Mutating a nanobody against a transposase

The site on this transposase from Alphaproteobacteria poses a mixed chemical problem. Its strands carry nonpolar side chains, while the neighboring loops mix prolines with charged and polar groups, and a binder has to accommodate both. The binder here is a 114-residue nanobody, and the target sequence may represent only one domain of the transposase.

Target sequence: MSTRAQIAIQLGPEEWAHVYVHFDGYPAHMLPALARWKPEDILSAREIRQVTPEALDCFSPPRDPRILSRPTREFAHLYMWIGCQWVHVVPQADAPGV

Starting nanobody: QVQLQESGGGLVQAGGSLRLSCAASGSLSSNVNWGWYRQAPGKQREFVAISIRGYNFYAGSVKGRFTISRDNAKNTVYLQMNSLEPEDTAVYYCNVIRGTGDYWGQGTQVTVSA

Predicted complex (target, then binder):
């Protein structure tokens, strides 16, 4: 069963690219696998079926990443490049005041 | 240049609470990302929490126990830490990430006794 995820990469102050990952998006798989890859590798892939240490298995043709004003978890898991490392992040449930 | 200073660390018993503060000197826009990281002895520095345009994100190990907040008028970020456990013992660092530059504080020690 697929576990879908997104990788969010900041392009600017209000500009976050969200690269879709279709398979094995859970942290125990993703974090070791992502360690070999850099944000530019993920952005170049645009839309990923599966991240592995050996390859980014991409859709053909890939769709462009979603650009949002902030990081947003739209699937089961969200990963971000912060502090020169990939981190699994859990959003606060809602915007401030909910 | 921006300088960051953490405060509020100390010794607390398990189950207790602490509130960390980090104040910036100099002018920062409201669009910077404020973060908290921690480093335990013999371990690599690890992510704790980040605030991005008022939206907050956490490491899974602290979600529900820690709360990041910011006061843009005071150029200050906070970390409210509840239900503390001995595993939370570390030096806590705040940082500000802004495009081309990262700014880090010097850290504040948090020690949680059993």
């Amino acid at each position: 069963m697929s576990t879908r995820a997104q990788i969010a990469i900041q392009l600017g102050p209000e500009e976050w690219a969200h690269v879709y990952v279709h398979f094995d998006g859970y942290p125990a798989h993703m974090l070791p696998a992502l360690a070999r890859w850099k944000p530019e590798d993920i952005l170049s892939a645009r839309e990923i079926r599966q991240v592995t240490p050996e390859a980014l298995d991409c859709f053909s043709p890939p769709r462009d990443p979603r650009i949002l004003s902030r990081p947003t978890r739209e699937f089961a898991h969200l990963y971000m490049w912060i502090g020169c490392q990939w981190v699994h992040v859990v959003p606060q449930a809602d915007a401030p005041g909910v | 240049q921006v300088q960051l200073q953490e405060s509020g660390g100390g010794l607390v018993q398990a189950g207790g609470s602490l509130r960390l503060s980090c104040a910036a000197s100099g002018s920062l826009s409201s669009n910077v990302n404020w973060g908290w990281y921690r480093q335990a002895p013999g371990k690599q520095r690890e992510f704790v929490a980040i605030s991005i345009r008022g939206y907050n994100f956490y490491a899974g190990s602290v979600k529900g126990r820690f709360t990041i907040s910011r006061d843009n008028a005071k150029n200050t970020v906070y970390l409210q830490m509840n239900s503390l456990e001995p595993e939370d013992t570390a030096v806590y660092y705040c940082n500000v990430i802004r495009g081309t530059g990262d700014y880090w504080g010097q850290g504040t020690q948090v020690t949680v006794s059993a």

All structures are models, and every verdict on binding is a prediction drawn from them, with nothing measured. Residues are numbered sequentially along each chain, without an antibody numbering scheme. Mutations are always in the nanobody, and each design is built on and compared with the reference, the best design so far, which is initially the starting nanobody.

The first design changes asparagine 56 to glutamine and alanine 59 to glutamine, both in the CDR2 loop. Asn56 rests against the target's Gln92, hydrogen bonding through both backbone and side chain, while Ala59 only grazes the target's His88. Predicted binding is reduced. Gln56 keeps the backbone bond and the packing but loses the side-chain bond, and Gln59 adds nothing. The longer amide at 56 may be poorly placed, though either mutation could be responsible.

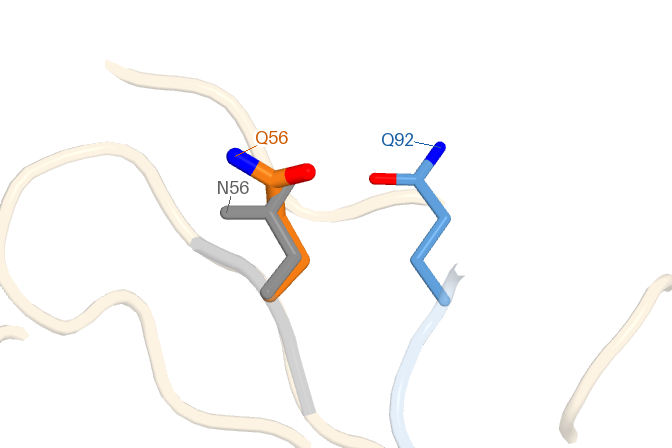
Asparagine 56 to glutamine beside the target's Gln92, with the old side chain in gray, the new one in orange and target residues in blue. Throughout, dashed lines are the polar contacts of just the one model drawn; a bond that most other predictions lack is treated as absent in the text.

Next is isoleucine 52 to tyrosine, at a CDR2 position nestled against the target's Trp16, Pro71 and Met80. The mutation is predicted to weaken binding greatly. No reliable bound arrangement emerges, so new contacts cannot be read, but the ring is plausibly too large for this nonpolar patch.

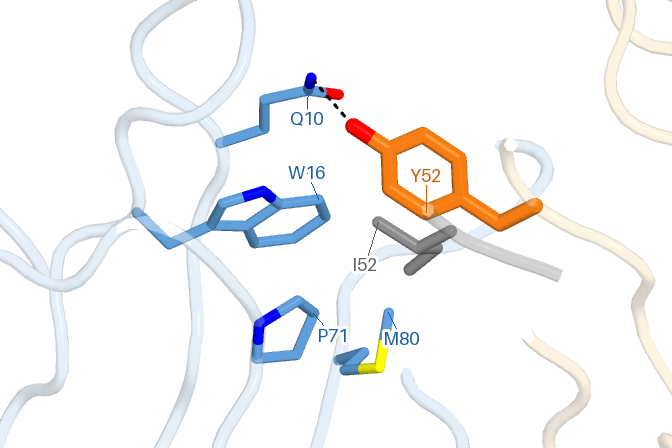
Isoleucine 52 to tyrosine, with the target's Gln10, Trp16, Pro71 and Met80.

Isoleucine 52 to leucine revisits that patch, paired with tyrosine 55 to phenylalanine, where the CDR2 ring lies against the target's Arg70. The modelled nanobody holds the target far less firmly. Again its placement is uncertain. Both mutations are conservative, so either the branching at 52 or the hydroxyl at 55 may matter considerably.

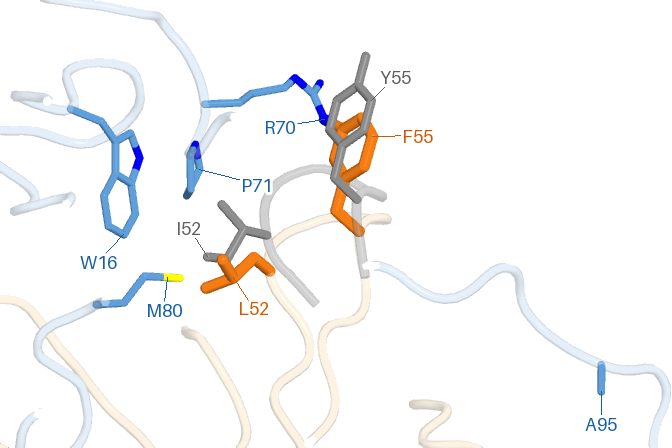
Isoleucine 52 to leucine and tyrosine 55 to phenylalanine, with the target's Trp16, Arg70, Pro71 and Met80.

Another design combines asparagine 31 to tryptophan, in CDR1, with arginine 53 to methionine, in CDR2. Asn31 brushes the target's Pro13 and Glu14. Arg53 lies along Glu14, forms a salt bridge with it and hydrogen bonds to the target's backbone at Ser69. Predicted binding is essentially unchanged, and the reference stays. Trp31 settles against Pro13, while Met53 keeps only the packing on Glu14. Either the arginine's polar contacts contribute little or the tryptophan offsets their loss.

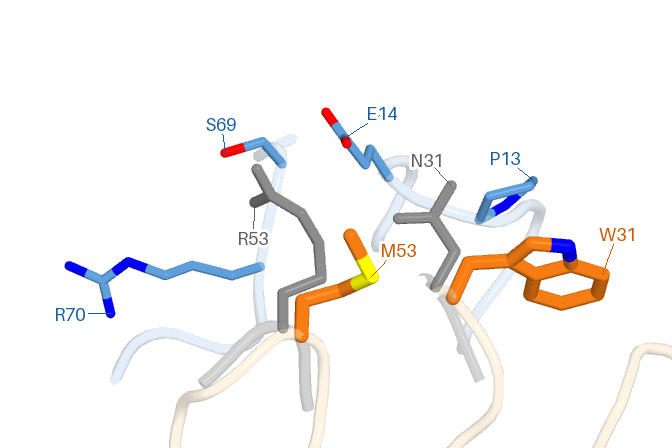
Arginine 53 to methionine and asparagine 31 to tryptophan, with the target's Pro13, Glu14, Ser69 and Arg70.

Glycine 54 to lysine comes with tyrosine 55 to histidine. Gly54 has no consistent partner, and Tyr55 leans on the target's Arg70. The pair sharply weakens computed binding. The model finds no dependable complex. A lysine near Arg70 could be repelled, or the loop may need glycine's flexibility or tyrosine's larger ring.

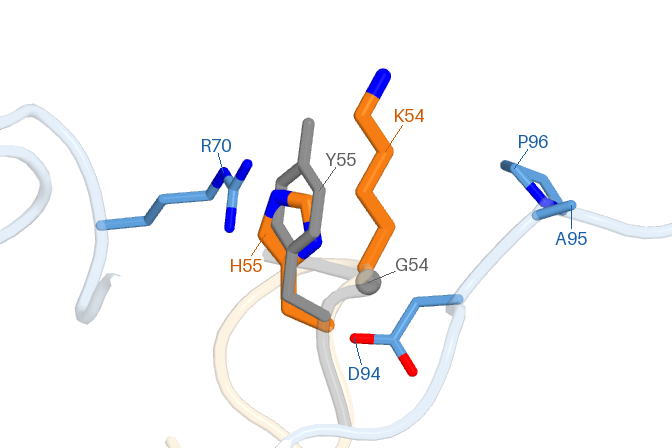
Tyrosine 55 to histidine and glycine 54 to lysine, with the target's Arg70, Asp94, Ala95 and Pro96.

Isoleucine 52 to valine is paired with tyrosine 58 to tryptophan. Ile52 touches the target's Trp16, Pro71 and Met80, while Tyr58, in CDR2, pairs its backbone with the target's Val90 and lies against Gln92. The nanobody is predicted to hold the target more firmly, and this design becomes the reference. Val52 keeps Trp16 and Pro71 but leaves Met80. Trp58 retains the tyrosine's contacts and also packs against Val90, as does the nanobody's Phe57. Asn56 loses its side-chain bond to Gln92, but framework Thr67 now touches that residue and the backbone of framework Ile68 hydrogen bonds to it. A closer fit along this target loop may explain the gain, though neither mutation can be credited alone.

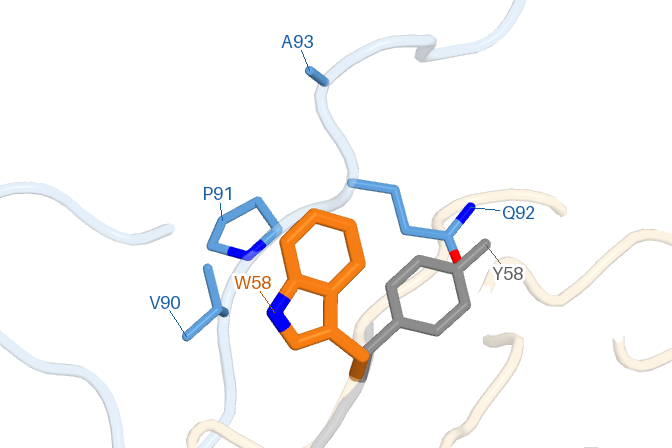
Tyrosine 58 to tryptophan, with the target's Val90, Pro91, Gln92 and Ala93.

Arginine 53 to tyrosine is tried with asparagine 56 to histidine. In the reference, Arg53 contacts the target's Glu14 and Ser69 backbone, and Asn56 contacts Gln92. Predicted binding is much reduced. His56 preserves the contacts with Gln92, while Tyr53 keeps Glu14 but drops the bond to Ser69. Methionine lost that bond too without an evident penalty, so the bulk of the new rings may matter more.

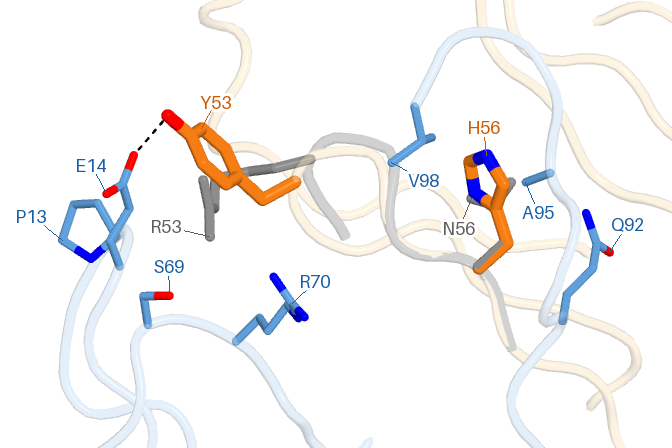
Asparagine 56 to histidine and arginine 53 to tyrosine, with the target's Pro13, Glu14, Ser69, Arg70 and Gln92.

Tryptophan 58 to isoleucine replaces the ring that covers the target's Val90 and Gln92. This improves computed binding, and the design becomes the reference. Ile58 gives up packing on Val90 but keeps the backbone bond to it and the contact with Gln92, and neighboring Phe57 regains a contact with the target's Leu78 that it had at the start. A smaller side chain may let the loop seat better.

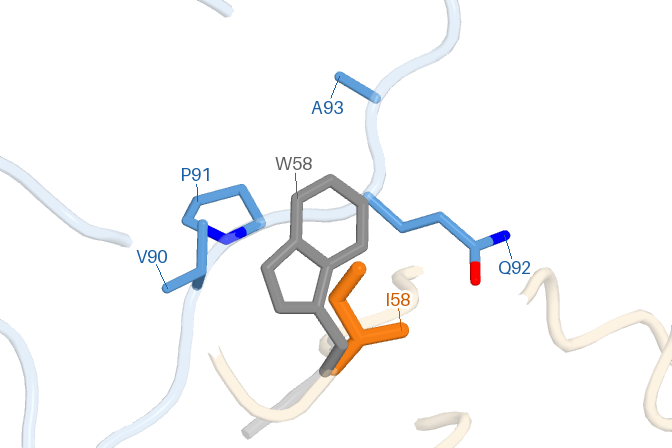
Tryptophan 58 to isoleucine, with the target's Val90, Pro91, Gln92 and Ala93.

Phenylalanine 57 to leucine alters the CDR2 residue that spans the target's Pro71, Leu78, Val89, Val90 and Pro91. The modelled grip on the target is far weaker. Leu57 reaches Met80 but leaves Leu78 and Val90. Despite some new packing elsewhere, the nanobody's Asn33, Ile50 and Arg53 lose their respective links to Gln10, Ile82 and Ser69. The broad ring seems to position the whole interface.

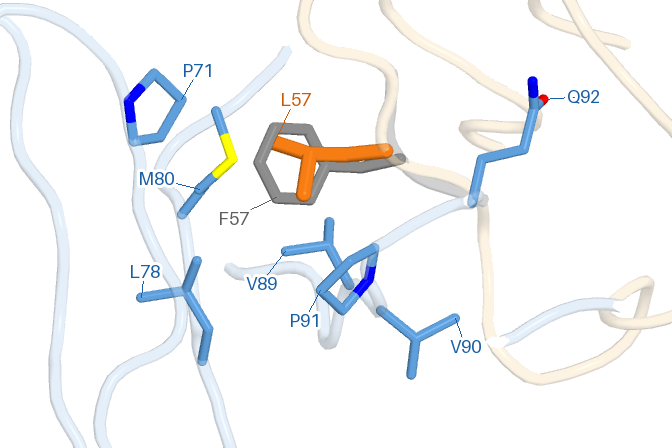
Phenylalanine 57 to leucine, with the target's Pro71, Leu78, Met80, Val89, Val90 and Pro91.

Asparagine 33 to histidine changes a CDR1 residue that hydrogen bonds to the target's Gln10. Predicted binding falls steeply. His33 keeps a hydrogen bond and adds packing against Gln10, but the nanobody's Phe57 loses Leu78. The ring may push the partners slightly apart, although the contacts hardly explain so large a drop.

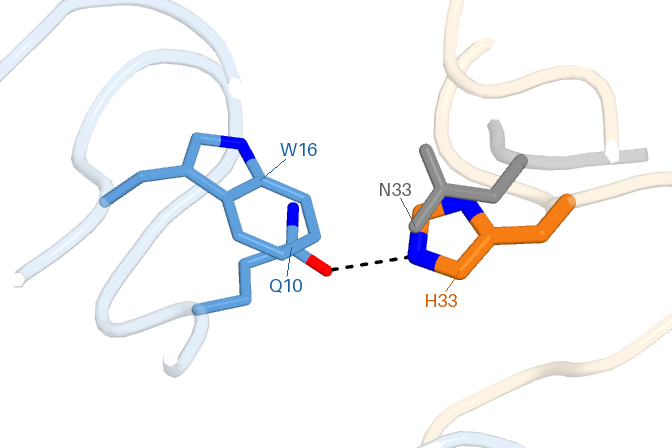
Asparagine 33 to histidine, with the target's Gln10 and Trp16.

Tyrosine 55 to glutamate accompanies isoleucine 58 to phenylalanine. Tyr55 lies against the target's Arg70, and Ile58 contacts Val90 and Gln92. Together the mutations weaken computed binding. Glu55 forms a salt bridge with Arg70, and Phe58 keeps the isoleucine's contacts. The nanobody's Asn56 recovers its side-chain bond to Gln92, but Thr67 and Ile68 let go of that residue, and Arg53 loses Ser69. The new charge pair apparently does not repay these losses.

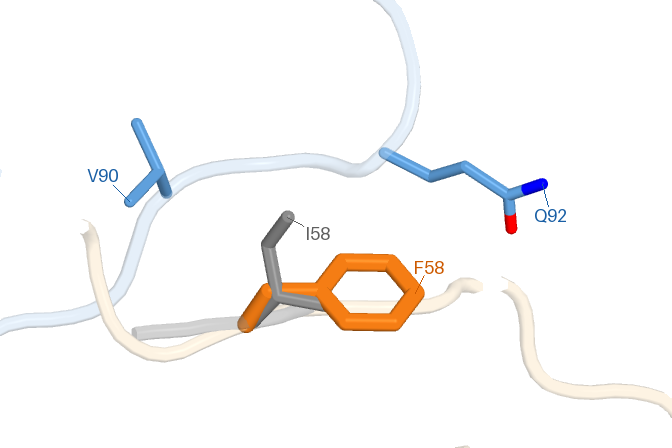
Isoleucine 58 to phenylalanine, with the target's Val90 and Gln92.

Valine 52 to glutamate is combined with tyrosine 55 to alanine, at positions facing the target's Trp16 and Pro71, and its Arg70, respectively. The nanobody is expected to hold the target much less firmly. Both new residues make only marginal contact. Contacts appear with the target's Ile82 and His88, but Asn33, Ile50 and Arg53 lose the same links as with Leu57. A charge on a nonpolar patch and a missing ring could each contribute.

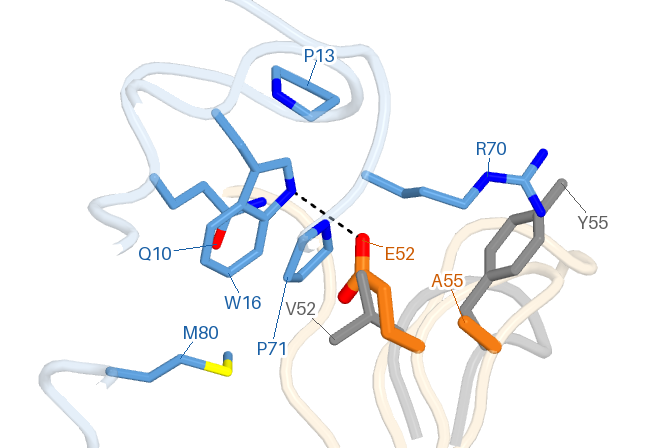
Valine 52 to glutamate and tyrosine 55 to alanine, with the target's Trp16, Arg70, Pro71 and Met80.

Arginine 53 to tyrosine returns, now with asparagine 56 to serine. The old residues contact the target's Glu14 and Ser69, and its Gln92, respectively. Predicted binding is greatly reduced. Ser56 keeps the asparagine's contacts, and Tyr53 again touches Glu14 without bonding to Ser69. The same result with a small residue at 56 points toward the tyrosine, without isolating it.

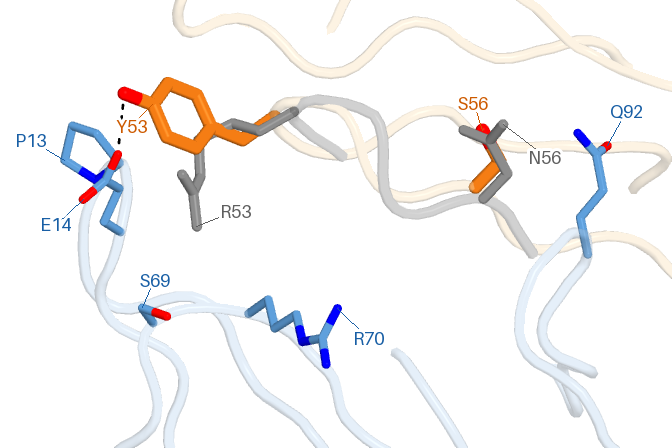
Asparagine 56 to serine and arginine 53 to tyrosine, with the target's Pro13, Glu14, Ser69, Arg70 and Gln92.

Leucine 28 to isoleucine is paired with isoleucine 58 to leucine. Leu28, in CDR1, has no lasting contact, while Ile58 bonds to the target's Val90 backbone and touches Gln92. The pair improves predicted binding, and both mutations enter the reference. Ile28 stays clear of the target and Leu58 makes the same contacts as before, so the contacts leave the gain unexplained.

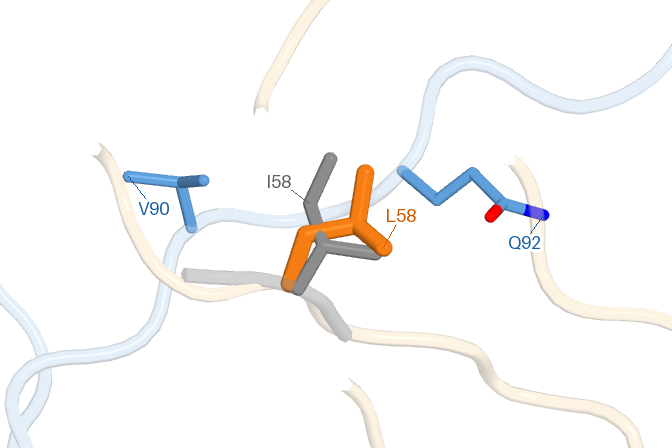
Isoleucine 58 to leucine, with the target's Val90 and Gln92.

Valine 52 to aspartate changes the residue lying against the target's Trp16 and Pro71. In the model, the nanobody holds the target far less firmly. Asp52 scarcely reaches either residue, and the nanobody's Asn31 loses its contact with Pro13, although Arg53 regains its salt bridge with Glu14. A carboxylate probably pays to shed water here and finds no partner in return.

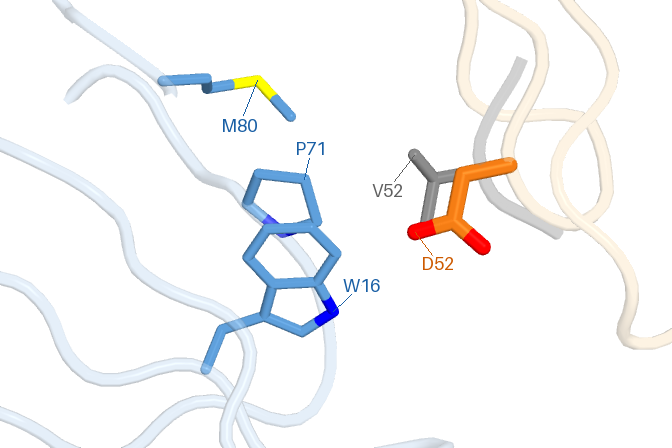
Valine 52 to aspartate, with the target's Trp16, Pro71 and Met80.

Phenylalanine 57 to valine comes with leucine 58 to isoleucine. Phe57 covers the target's Pro71, Leu78 and Val89 through Pro91, and Leu58 contacts Val90 and Gln92. Computed binding is much reduced. Ile58 keeps those contacts, but Val57 reaches only Val89. The nanobody shifts, gaining contacts at the target's Pro71 and His88 while Asn31, Asn33 and Ile50 lose their partners. Since an earlier reference carried Ile58, the missing ring is the likelier cause.

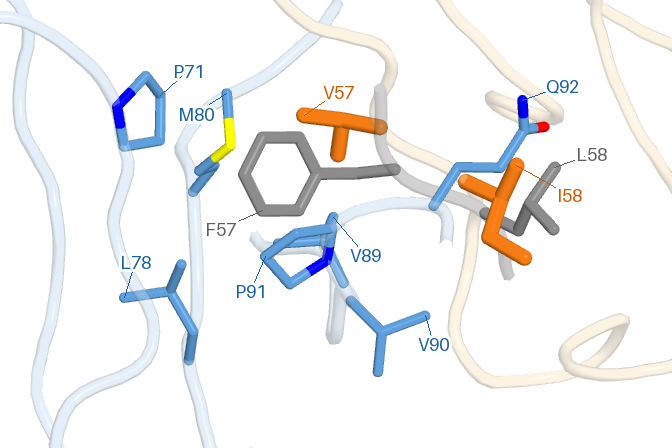
Phenylalanine 57 to valine and leucine 58 to isoleucine, with the target's Pro71, Leu78, Val89, Val90, Pro91 and Gln92.

Isoleucine 50 to serine alters a CDR2 residue resting on the target's Ile82. It strongly weakens predicted binding. Ser50 makes no sustained contact, probably leaving a gap beside a nonpolar side chain, and the return of the salt bridge from Arg53 to the target's Glu14 does not compensate.

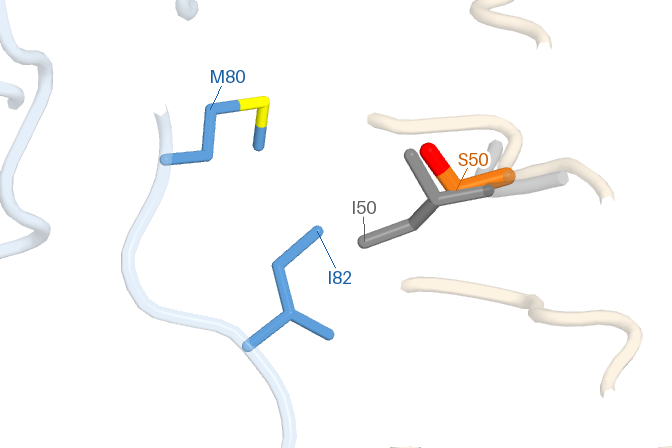
Isoleucine 50 to serine, with the target's Met80 and Ile82.

Isoleucine 50 to leucine is tried with arginine 53 to tyrosine. Ile50 touches the target's Ile82, and Arg53 its Glu14 and Ser69. The modelled hold is far weaker. Leu50 moves from Ile82 to Met80. Tyr53 packs against Pro13 and Glu14 and bonds to the Pro13 backbone, while the nanobody's Asn31 loses Pro13 and Phe57 loses Leu78. The tyrosine may displace Asn31, but the changed packing at 50 could also be responsible.

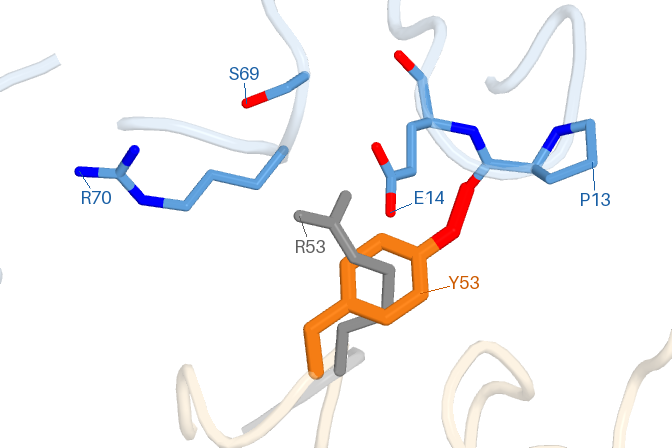
Arginine 53 to tyrosine, with the target's Pro13, Glu14, Ser69 and Arg70.

The best design overall carries leucine 28 to isoleucine, isoleucine 52 to valine and tyrosine 58 to leucine. Its interface is modelled with confidence, and its predicted binding is far better than that of the starting nanobody.

Final nanobody: QVQLQESGGGLVQAGGSLRLSCAASGSISSNVNWGWYRQAPGKQREFVAISVRGYNFLAGSVKGRFTISRDNAKNTVYLQMNSLEPEDTAVYYCNVIRGTGDYWGQGTQVTVSA

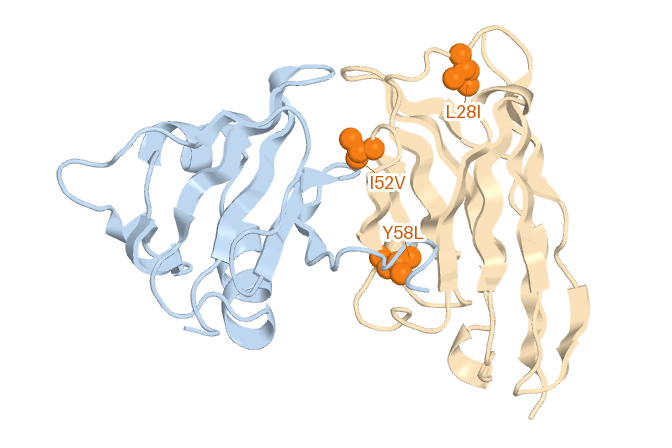
The final complex, with the target in pale blue, the nanobody in pale orange and the side chains that differ from the start as orange spheres.

The predictions favor a closely fitted nonpolar core. On the nanobody, that means phenylalanine at 57 over the target's Pro71, Leu78 and Val89 through Pro91, a compact beta-branched residue at 52 against Trp16 and Pro71, and isoleucine at 50 against Ile82. Framework Phe47, never varied, also covers the target's Ile82, Val87 and Val89. Position 58 pairs with the target's Val90 through its backbone, and the leading designs carry leucine or isoleucine there, with framework Lys63, Thr67 and Ile68 supporting the target's Val90 to Gln92 stretch in the final model.

Around that core, the predictions favor keeping Asn33 at the target's Gln10, Arg53 at Glu14, Tyr55 at Arg70 and Asn56 at Gln92, although the last three were only changed in combination. They argue against an acid or a large ring at 52, smaller aliphatic residues at 57, serine at 50, histidine at 33 and probably tyrosine at 53. No design that gains a salt bridge is predicted to bind better, so charge pairs look like a poor trade for nonpolar fit at this site.